Q: The target is a DUF4347 domain-containing protein from Eubacteriales, or possibly one domain of it: MDADDAFVSNISRRTDVDTNGYLDVIAHGTPNGIQITHNGQHMTVDHRTASRLIQNSDGYNGQTIRLWSCNTGALDNGFAQNLANKLNVEVYAPTNYLWSTPNGNYFVAGMNNRETFKLFSPRGN

The starting nanobody, numbered sequentially along its chain, is: QVQLQESGGGLVQPGGSLRLSCAASGSTDIPSLMGWYRQPPGKQREWVATIFSDGTAYYADSVKGRFAISRDNAKNTVYLQMNDLKPEDTAVYYCNALLRAIASWGQGTQVTVSS

Modelled complex:
Amino acid sequence: MDADDAFVSNISRRTDVDTNGYLDVIAHGTPNGIQITHNGQHMTVDHRTASRLIQNSDGYNGQTIRLWSCNTGALDNGFAQNLANKLNVEVYAPTNYLWSTPNGNYFVAGMNNRETFKLFSPRGN
Amino acid sequence: QVQLQESGGGLVQPGGSLRLSCAASGSTDIPSLMGWYRQPPGKQREWVATIFSDGTAYYADSVKGRFAISRDNAKNTVYLQMNDLKPEDTAVYYCNALLRAIASWGQGTQVTVSS
């Protein structure tokens, strides 16, 4: 993750940390994956790898996950839903681009409209 | 998996200094960023400073020129040098880190600035 990544820097300045007990995941995203850095290289991982990373986190104990990650909630059967199913927990994810500002504000928006974080509940599959 | 432990908090008079430390353990990987937030009495947690693994640092306007964040990647430790402390700096200070996209938090250390 580059030092000049304005998105990550802006999201790290938000004021709503820990108010709802979420596990926060902060990464560049796509409808089907998130980008991580491993051994100095960026790689996109799917929900299976992401679930392993989350399950191995000391701070994780089955709480709701909040994805600060563009487009991870854009598809009904995309990354957020698959992650919710895999972990059997609720997942909040933005349905479009996640825009952020230097003062810690954020919003979700597409070309023509404001959108939002969407809650994905595990399906009883 | 990273575990974060803060230390260095305490009671100090206005104009004094403290140095906070936060050690990350449980992983050989270096977090992409580490930082400090604080929660003043009766207020929401607010951002203080962030430092990336390459040493690039950012500060909240309220602490610029008084606080300095640094990190020792060999020890996986982030520091917050707090100078010219004021009563409004009184808060619980929390360390955080971002490792493989997952944000982790320490338990916090109390800083009290009072005469």

A: All structures and binding outcomes here come from computational prediction rather than measurement.

Q: Do F52L and T56E, in CDR2, make this binder stickier to the target?

A: No, it is predicted to be about equally sticky. The starting nanobody has no reliable placement on the target. In the mutant, Leu52 rests against target Met1 and Glu56 grazes it, but this brings no clear gain. The starting sequence remains the working design.

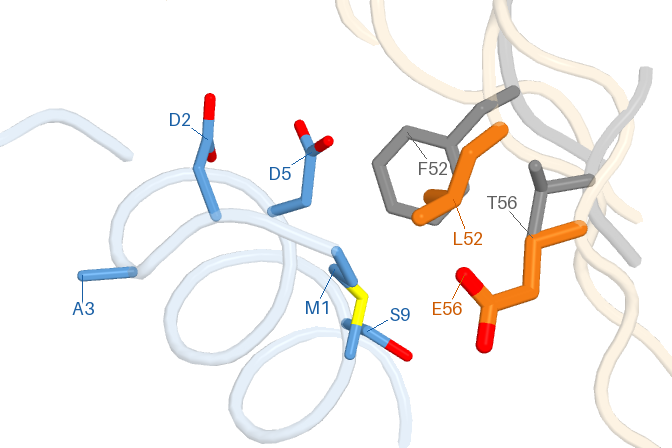
F52L and T56E near target Met1, Asp2 and Ala3, with old side chains gray, new ones orange and target residues blue. Each close-up shows one of several predicted models, with close polar atoms joined by dashes; the description keeps to bonds found in a majority of the models.

Q: Are D29W in CDR1 and I102A in CDR3 likely to make it stickier?

A: No, likely less sticky. One edit replaces a charge with a bulky ring, and the other trims a hydrophobic side chain. Neither version docks convincingly, so contacts cannot say which edit matters.

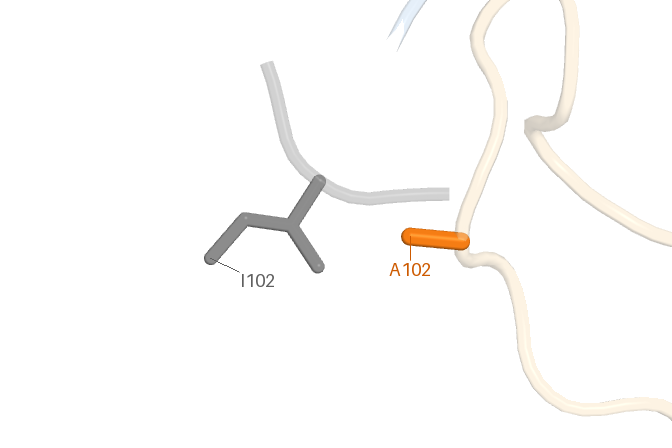
I102A in an overlay, with no target residue close enough to draw.

Q: Which way does binding move with R100P, in CDR3?

A: Downward, by prediction. Proline removes a positive charge and restricts the loop's backbone. Either could matter, but the mutant's position is too uncertain to tell.

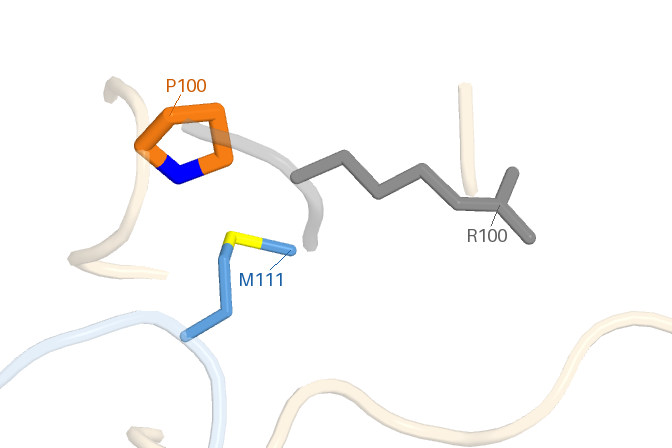
R100P in an overlay, with target Met111.

Q: Do L98F, A101H and I102K improve binding?

A: No, they make predicted binding worse. Together they add bulk and charge to CDR3 without establishing a dependable interface, and their effects cannot be separated.

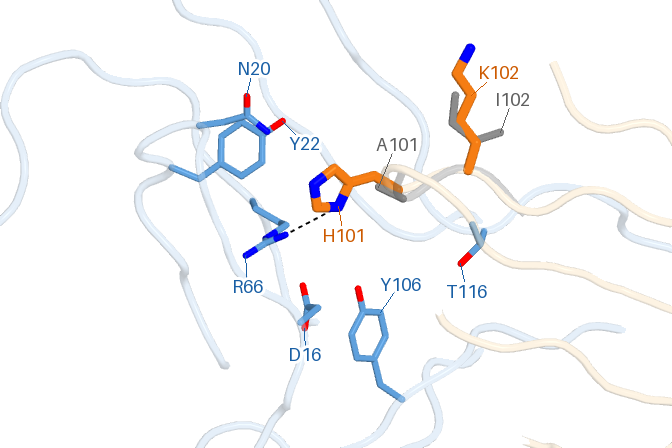
A101H and I102K in an overlay, with target Asp16, Asn20 and Tyr22.

Q: After L98V, does the binder hold the target more or less avidly?

A: Less avidly, the prediction suggests. Valine keeps this CDR3 position hydrophobic but shortens its reach. There are no trustworthy contacts before or after to explain the decline.

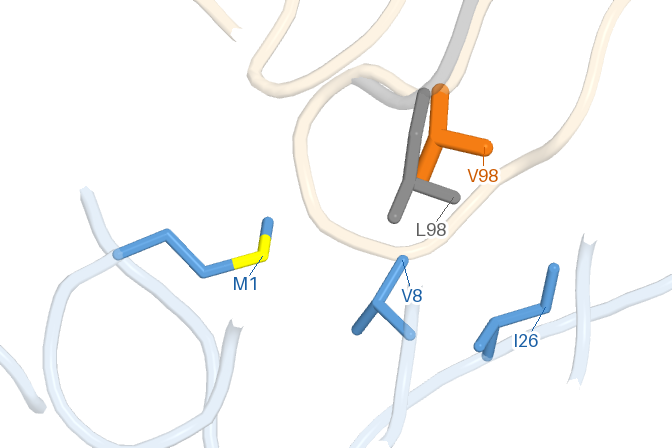
L98V with target Met1, Val8 and Ile26.

Q: Do F52Y, R100N and A101G hurt binding?

A: Yes, they are predicted to hurt. CDR2 gains a hydroxyl, while CDR3 loses a charge and gains a flexible glycine. The binder still finds no definite site, leaving the cause open.

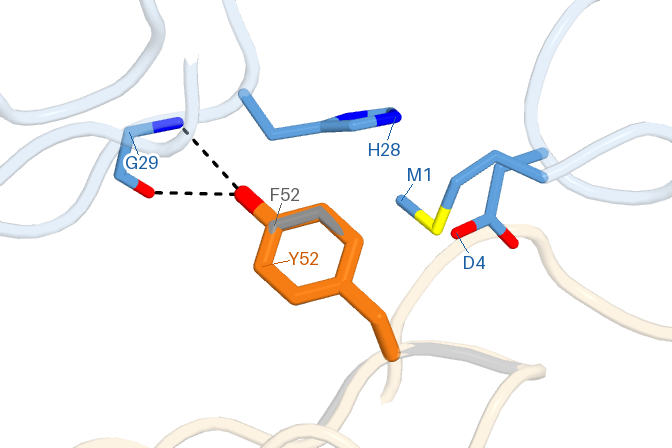
F52Y in an overlay, with target Met1, Asp4 and His28.

Q: Do Y58F and S104D make it stickier?

A: No, less sticky in the model. They remove a hydroxyl from CDR2 and put a negative charge in CDR3. Docking stays uncertain, so neither can be tied to a contact.

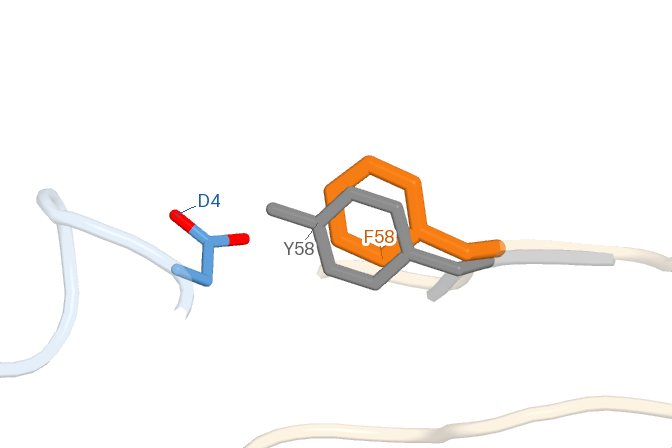
Y58F in an overlay, with target Asp4.

Q: Is I102K alone likely to make it stickier?

A: No, likely less sticky. No reliable contacts appear, but the lysine is enough by itself to weaken predicted binding, hinting that this CDR3 position prefers a hydrophobic side chain.

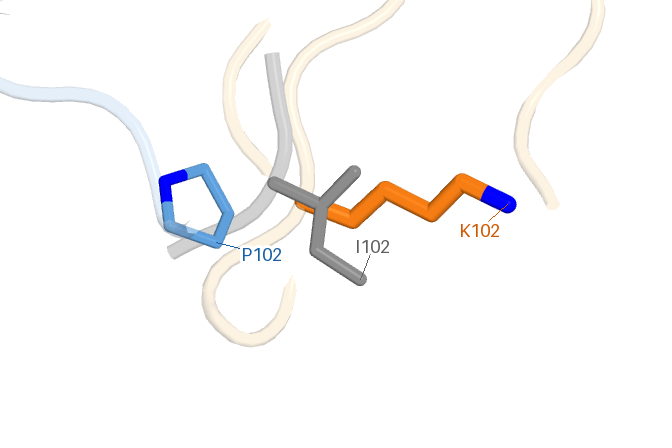
I102K in an overlay, with target Pro102.

Q: In which direction does A103N, in CDR3, shift binding?

A: There is no clear predicted shift. Alanine had no dependable contacts, whereas Asn103 makes a backbone-to-backbone hydrogen bond with target Asp24 and lies against Asp24 and Ile26. That puts CDR3 beside a target strand, but without a clear benefit the edit is not kept.

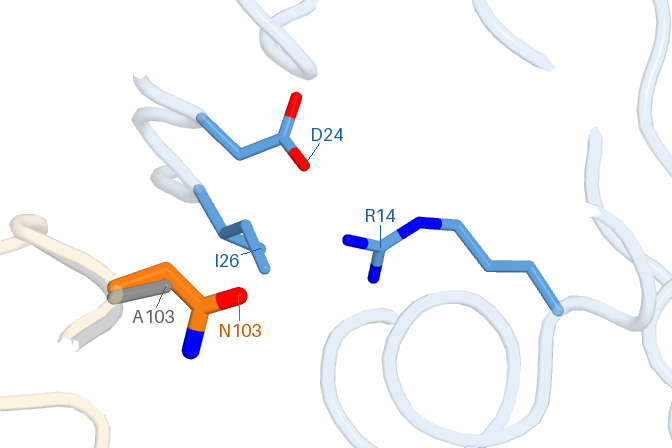
A103N with target Arg14, Asp24 and Ile26.

Q: Does L98H improve binding?

A: No, predicted binding gets worse, and the placement is again unreliable. Histidine and valine have both fallen short of leucine here, so its shape and nonpolar character may both count.

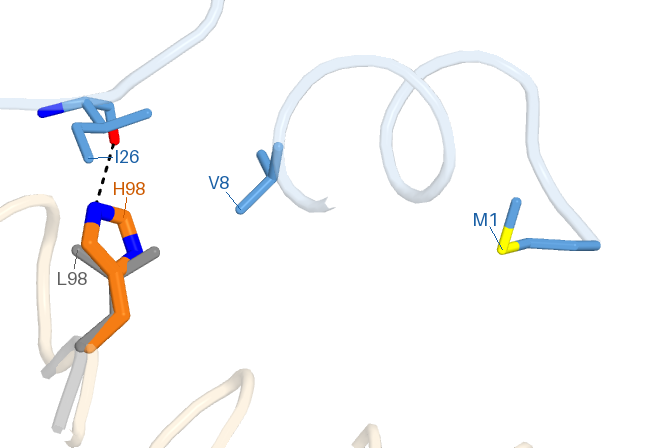
L98H with target Met1, Val8 and Ile26.

Q: After S32F and R100K, is binding more or less avid?

A: Less avid, as modelled. CDR1 gains an aromatic ring and CDR3 exchanges one positive side chain for another. No settled interface emerges to explain the result, and the working design is still the starting sequence.

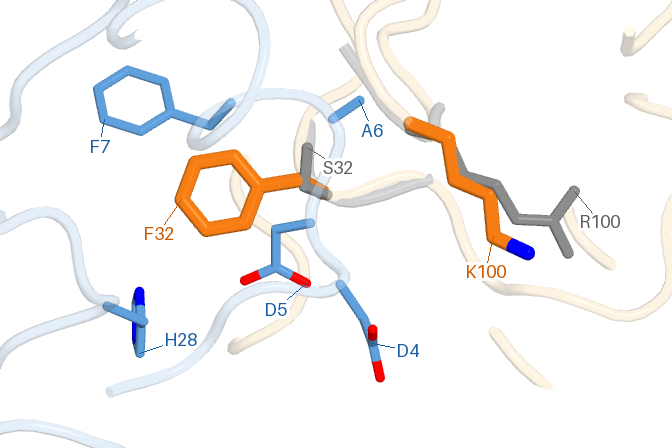
S32F and R100K in an overlay, with target Asp4, Asp5 and Phe7.

Q: Does A103E hurt binding?

A: No, it is predicted to help. Where alanine had no clear partner, Glu103 forms a salt bridge with target Arg14, makes a backbone hydrogen bond with target Asp24, and packs against Asp24 and Ile26. Asparagine made the same backbone bond without a gain, so the salt bridge is probably the difference, apparently outweighing the nearby negative charge of Asp24. This mutant becomes the working design.

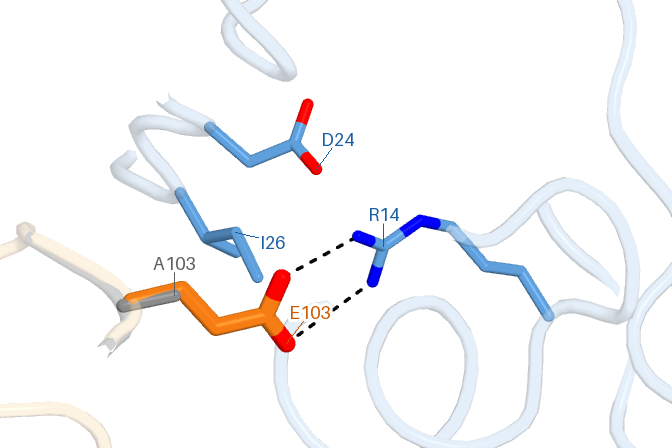
A103E with target Arg14, Asp24 and Ile26.

Q: Does adding I102E make it stickier?

A: No, it is predicted to be far less sticky. In the working design, Ile102 nestles against target Leu23, Leu53, Ile54 and Ser57. With glutamate, the binder loses its defined placement. Burying a charge in that largely hydrophobic patch is probably costly, which also fits the earlier lysine result.

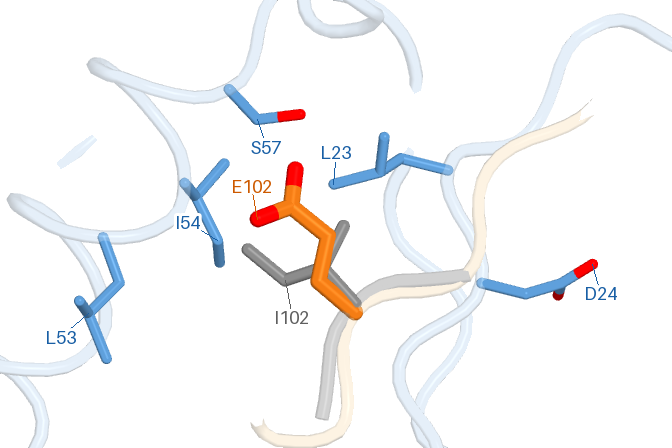
I102E overlaid on the earlier pose, with target Leu23, Leu53, Ile54 and Ser57.

Q: Are Y58V, L98I and A101M likely to make it stickier?

A: No, likely far less sticky. Beforehand, binder Tyr58 lies against target Arg13, Leu98 packs against target Ile26, and Ala101 pairs its backbone with that same isoleucine. None of this can be trusted in the mutant. Reshaping CDR3 may disturb the strand pairing, but no single edit can be blamed.

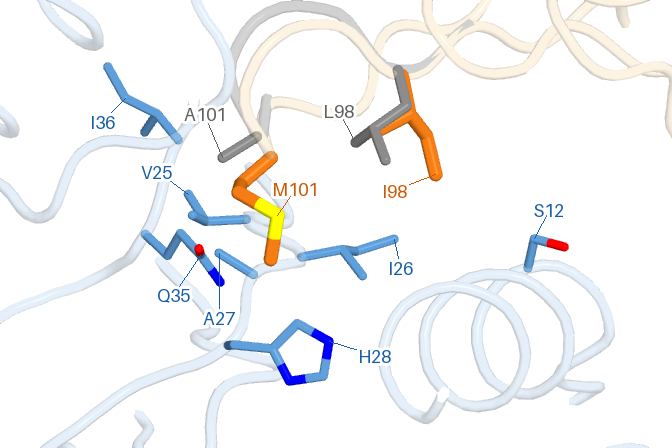
L98I and A101M overlaid on the earlier pose, with target Val25, Ile26 and Ile36.

Q: Which way does E103K move binding?

A: Downward, in the prediction. Glutamate's salt bridge to target Arg14 is lost, and the binder no longer docks with any certainty. Lysine might suit target Asp24, but it would repel Arg14, which appears to be the more important partner.

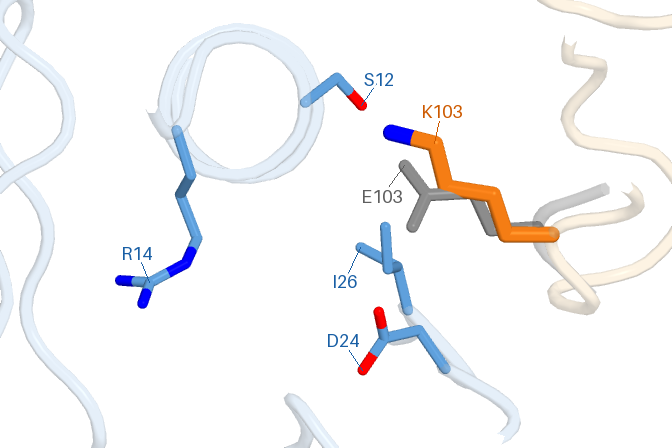
E103K with target Arg14, Asp24 and Ile26.

Q: Do D29M and E103I improve binding?

A: No, computed binding worsens, and the placement becomes doubtful. Binder Asp29 only brushed target His38, whereas Glu103 held the salt bridge, which isoleucine cannot make. That loss is the likelier cause, though the edits come together.

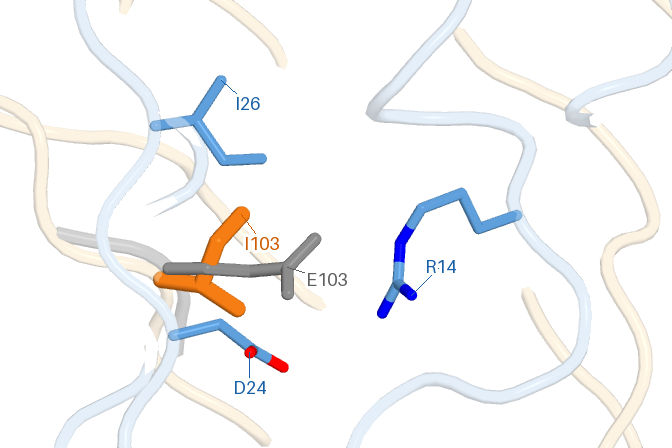
E103I with target Arg14, Asp24 and Ile26.

Q: After D29Y, Y58H and A101K, is binding more or less avid?

A: Less avid, the model suggests. The old residues met target His38, Arg13 and Ile26 respectively, and the new ones have no reliable partners. Both mutants that enlarge Ala101 from this working design fare badly, so room there may be limited, but each carries other edits.

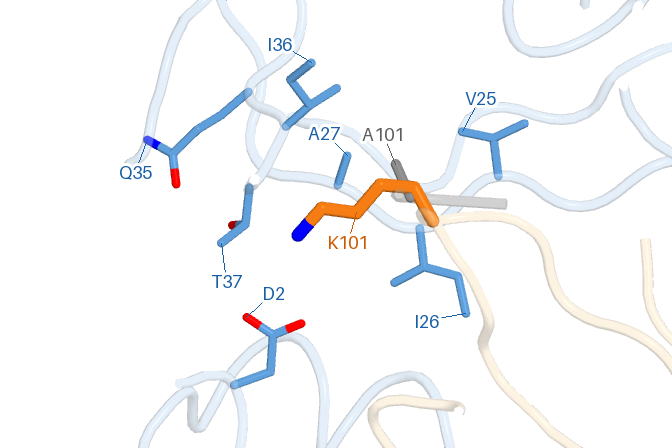
A101K with target Val25, Ile26 and Ile36.

Q: Do D29L, D54S and Y58N hurt binding?

A: No, they are predicted to help greatly. In CDR1, Leu29 packs against target His38, which aspartate only brushed. In CDR2, Ser54 hydrogen-bonds to target Asp4, where the old aspartate had no steady contact and may have been repelled. Asn58 gives up tyrosine's packing against target Arg13, just skimming it and Ser9.

Elsewhere, binder Phe52 and Thr56 also engage target Asp4, and binder Arg100 meets target Leu53. Binder Leu33 loosens from target Ser12, and binder Tyr37 loses its hydrogen bond to the backbone of target Arg14. The gain belongs to the edits as a group, and all enter the working design.

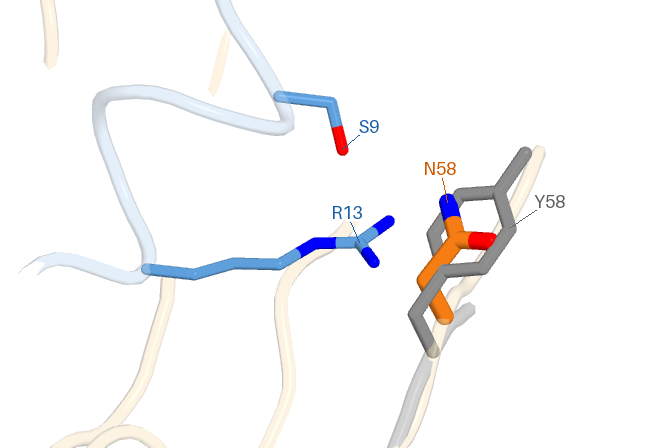
Y58N with target Ser9 and Arg13.

Q: Do L33Y and R100L make it stickier?

A: Yes, stickier by prediction. In CDR1, Leu33 hardly reached target Val8 and Ser12, while the larger tyrosine packs against both. In CDR3, Arg100 lay against target Leu53, and Leu100 sits against target His38 instead. Binder Tyr37 regains its bond to the target's Arg14 backbone, and binder Glu103 packs against target Ile26.

The CDR2 contacts with target Asp4 disappear, so they seem dispensable in this design. Closer packing may explain the gain, though neither edit is isolated. Both are kept.

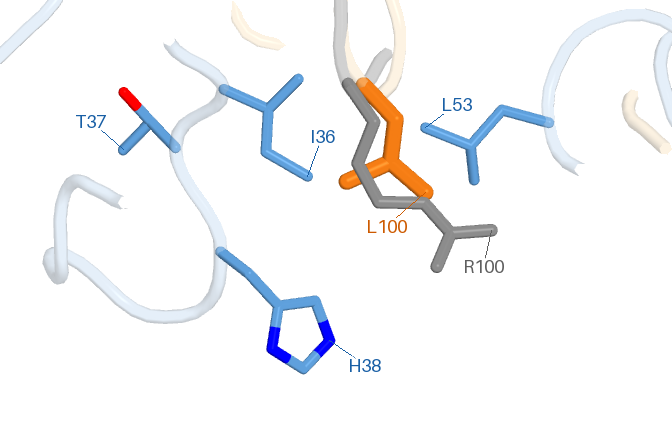
R100L with target Ile36, Thr37, His38 and Leu53.

Q: Which design comes out best overall?

A: The one carrying D29L, L33Y, D54S, Y58N, R100L and A103E, with a confidently modelled interface and far better predicted binding than the start: QVQLQESGGGLVQPGGSLRLSCAASGSTLIPSYMGWYRQPPGKQREWVATIFSSGTANYADSVKGRFAISRDNAKNTVYLQMNDLKPEDTAVYYCNALLLAIESWGQGTQVTVSS

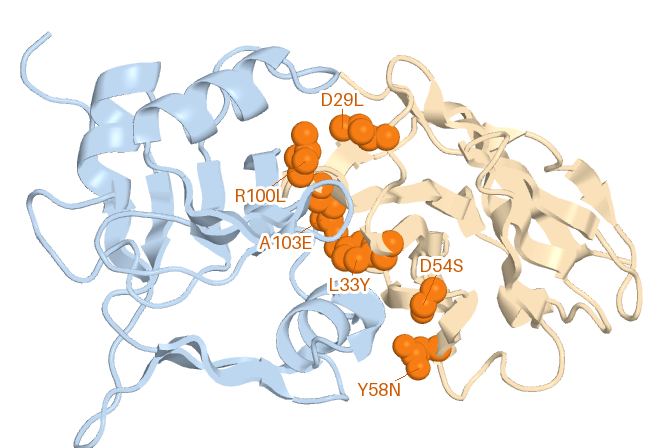
The final complex, with the target pale blue, the binder pale orange and side chains that differ from the start as orange spheres.

Q: What does this target want from a binder?

A: The predictions favor a CDR3 that runs alongside a target strand, with the backbones of binder Ala101 and Glu103 bonded to target Ile26 and Asp24. The clearest side-chain preferences are a negative charge at binder position 103, facing target Arg14, and a hydrophobic isoleucine at 102, against target Leu23, Leu53 and Ile54. Leucine at 98, against target Ile26, does better than the replacements tried.

Around that core, the favored design sets leucines at 29 and 100 against target His38, and aromatic rings against the target's early helices: Tyr33 on Val8 and Ser12, and Phe52 on Asp2, Ala3 and Ser9. It also has small, neutral polar residues at 54 and 58. These choices rest on combined edits, so they are less certain individually.

The framework contributes too. Binder Tyr37 bonds to the backbone of target Ser12 and Arg14, binder Tyr37, Arg45 and Trp105 surround target Val17, and binder Trp47 lies against target Arg13.

The predictions argue against either charge at binder position 102, a positive charge at 103 and, more tentatively, a bulky side chain at 101.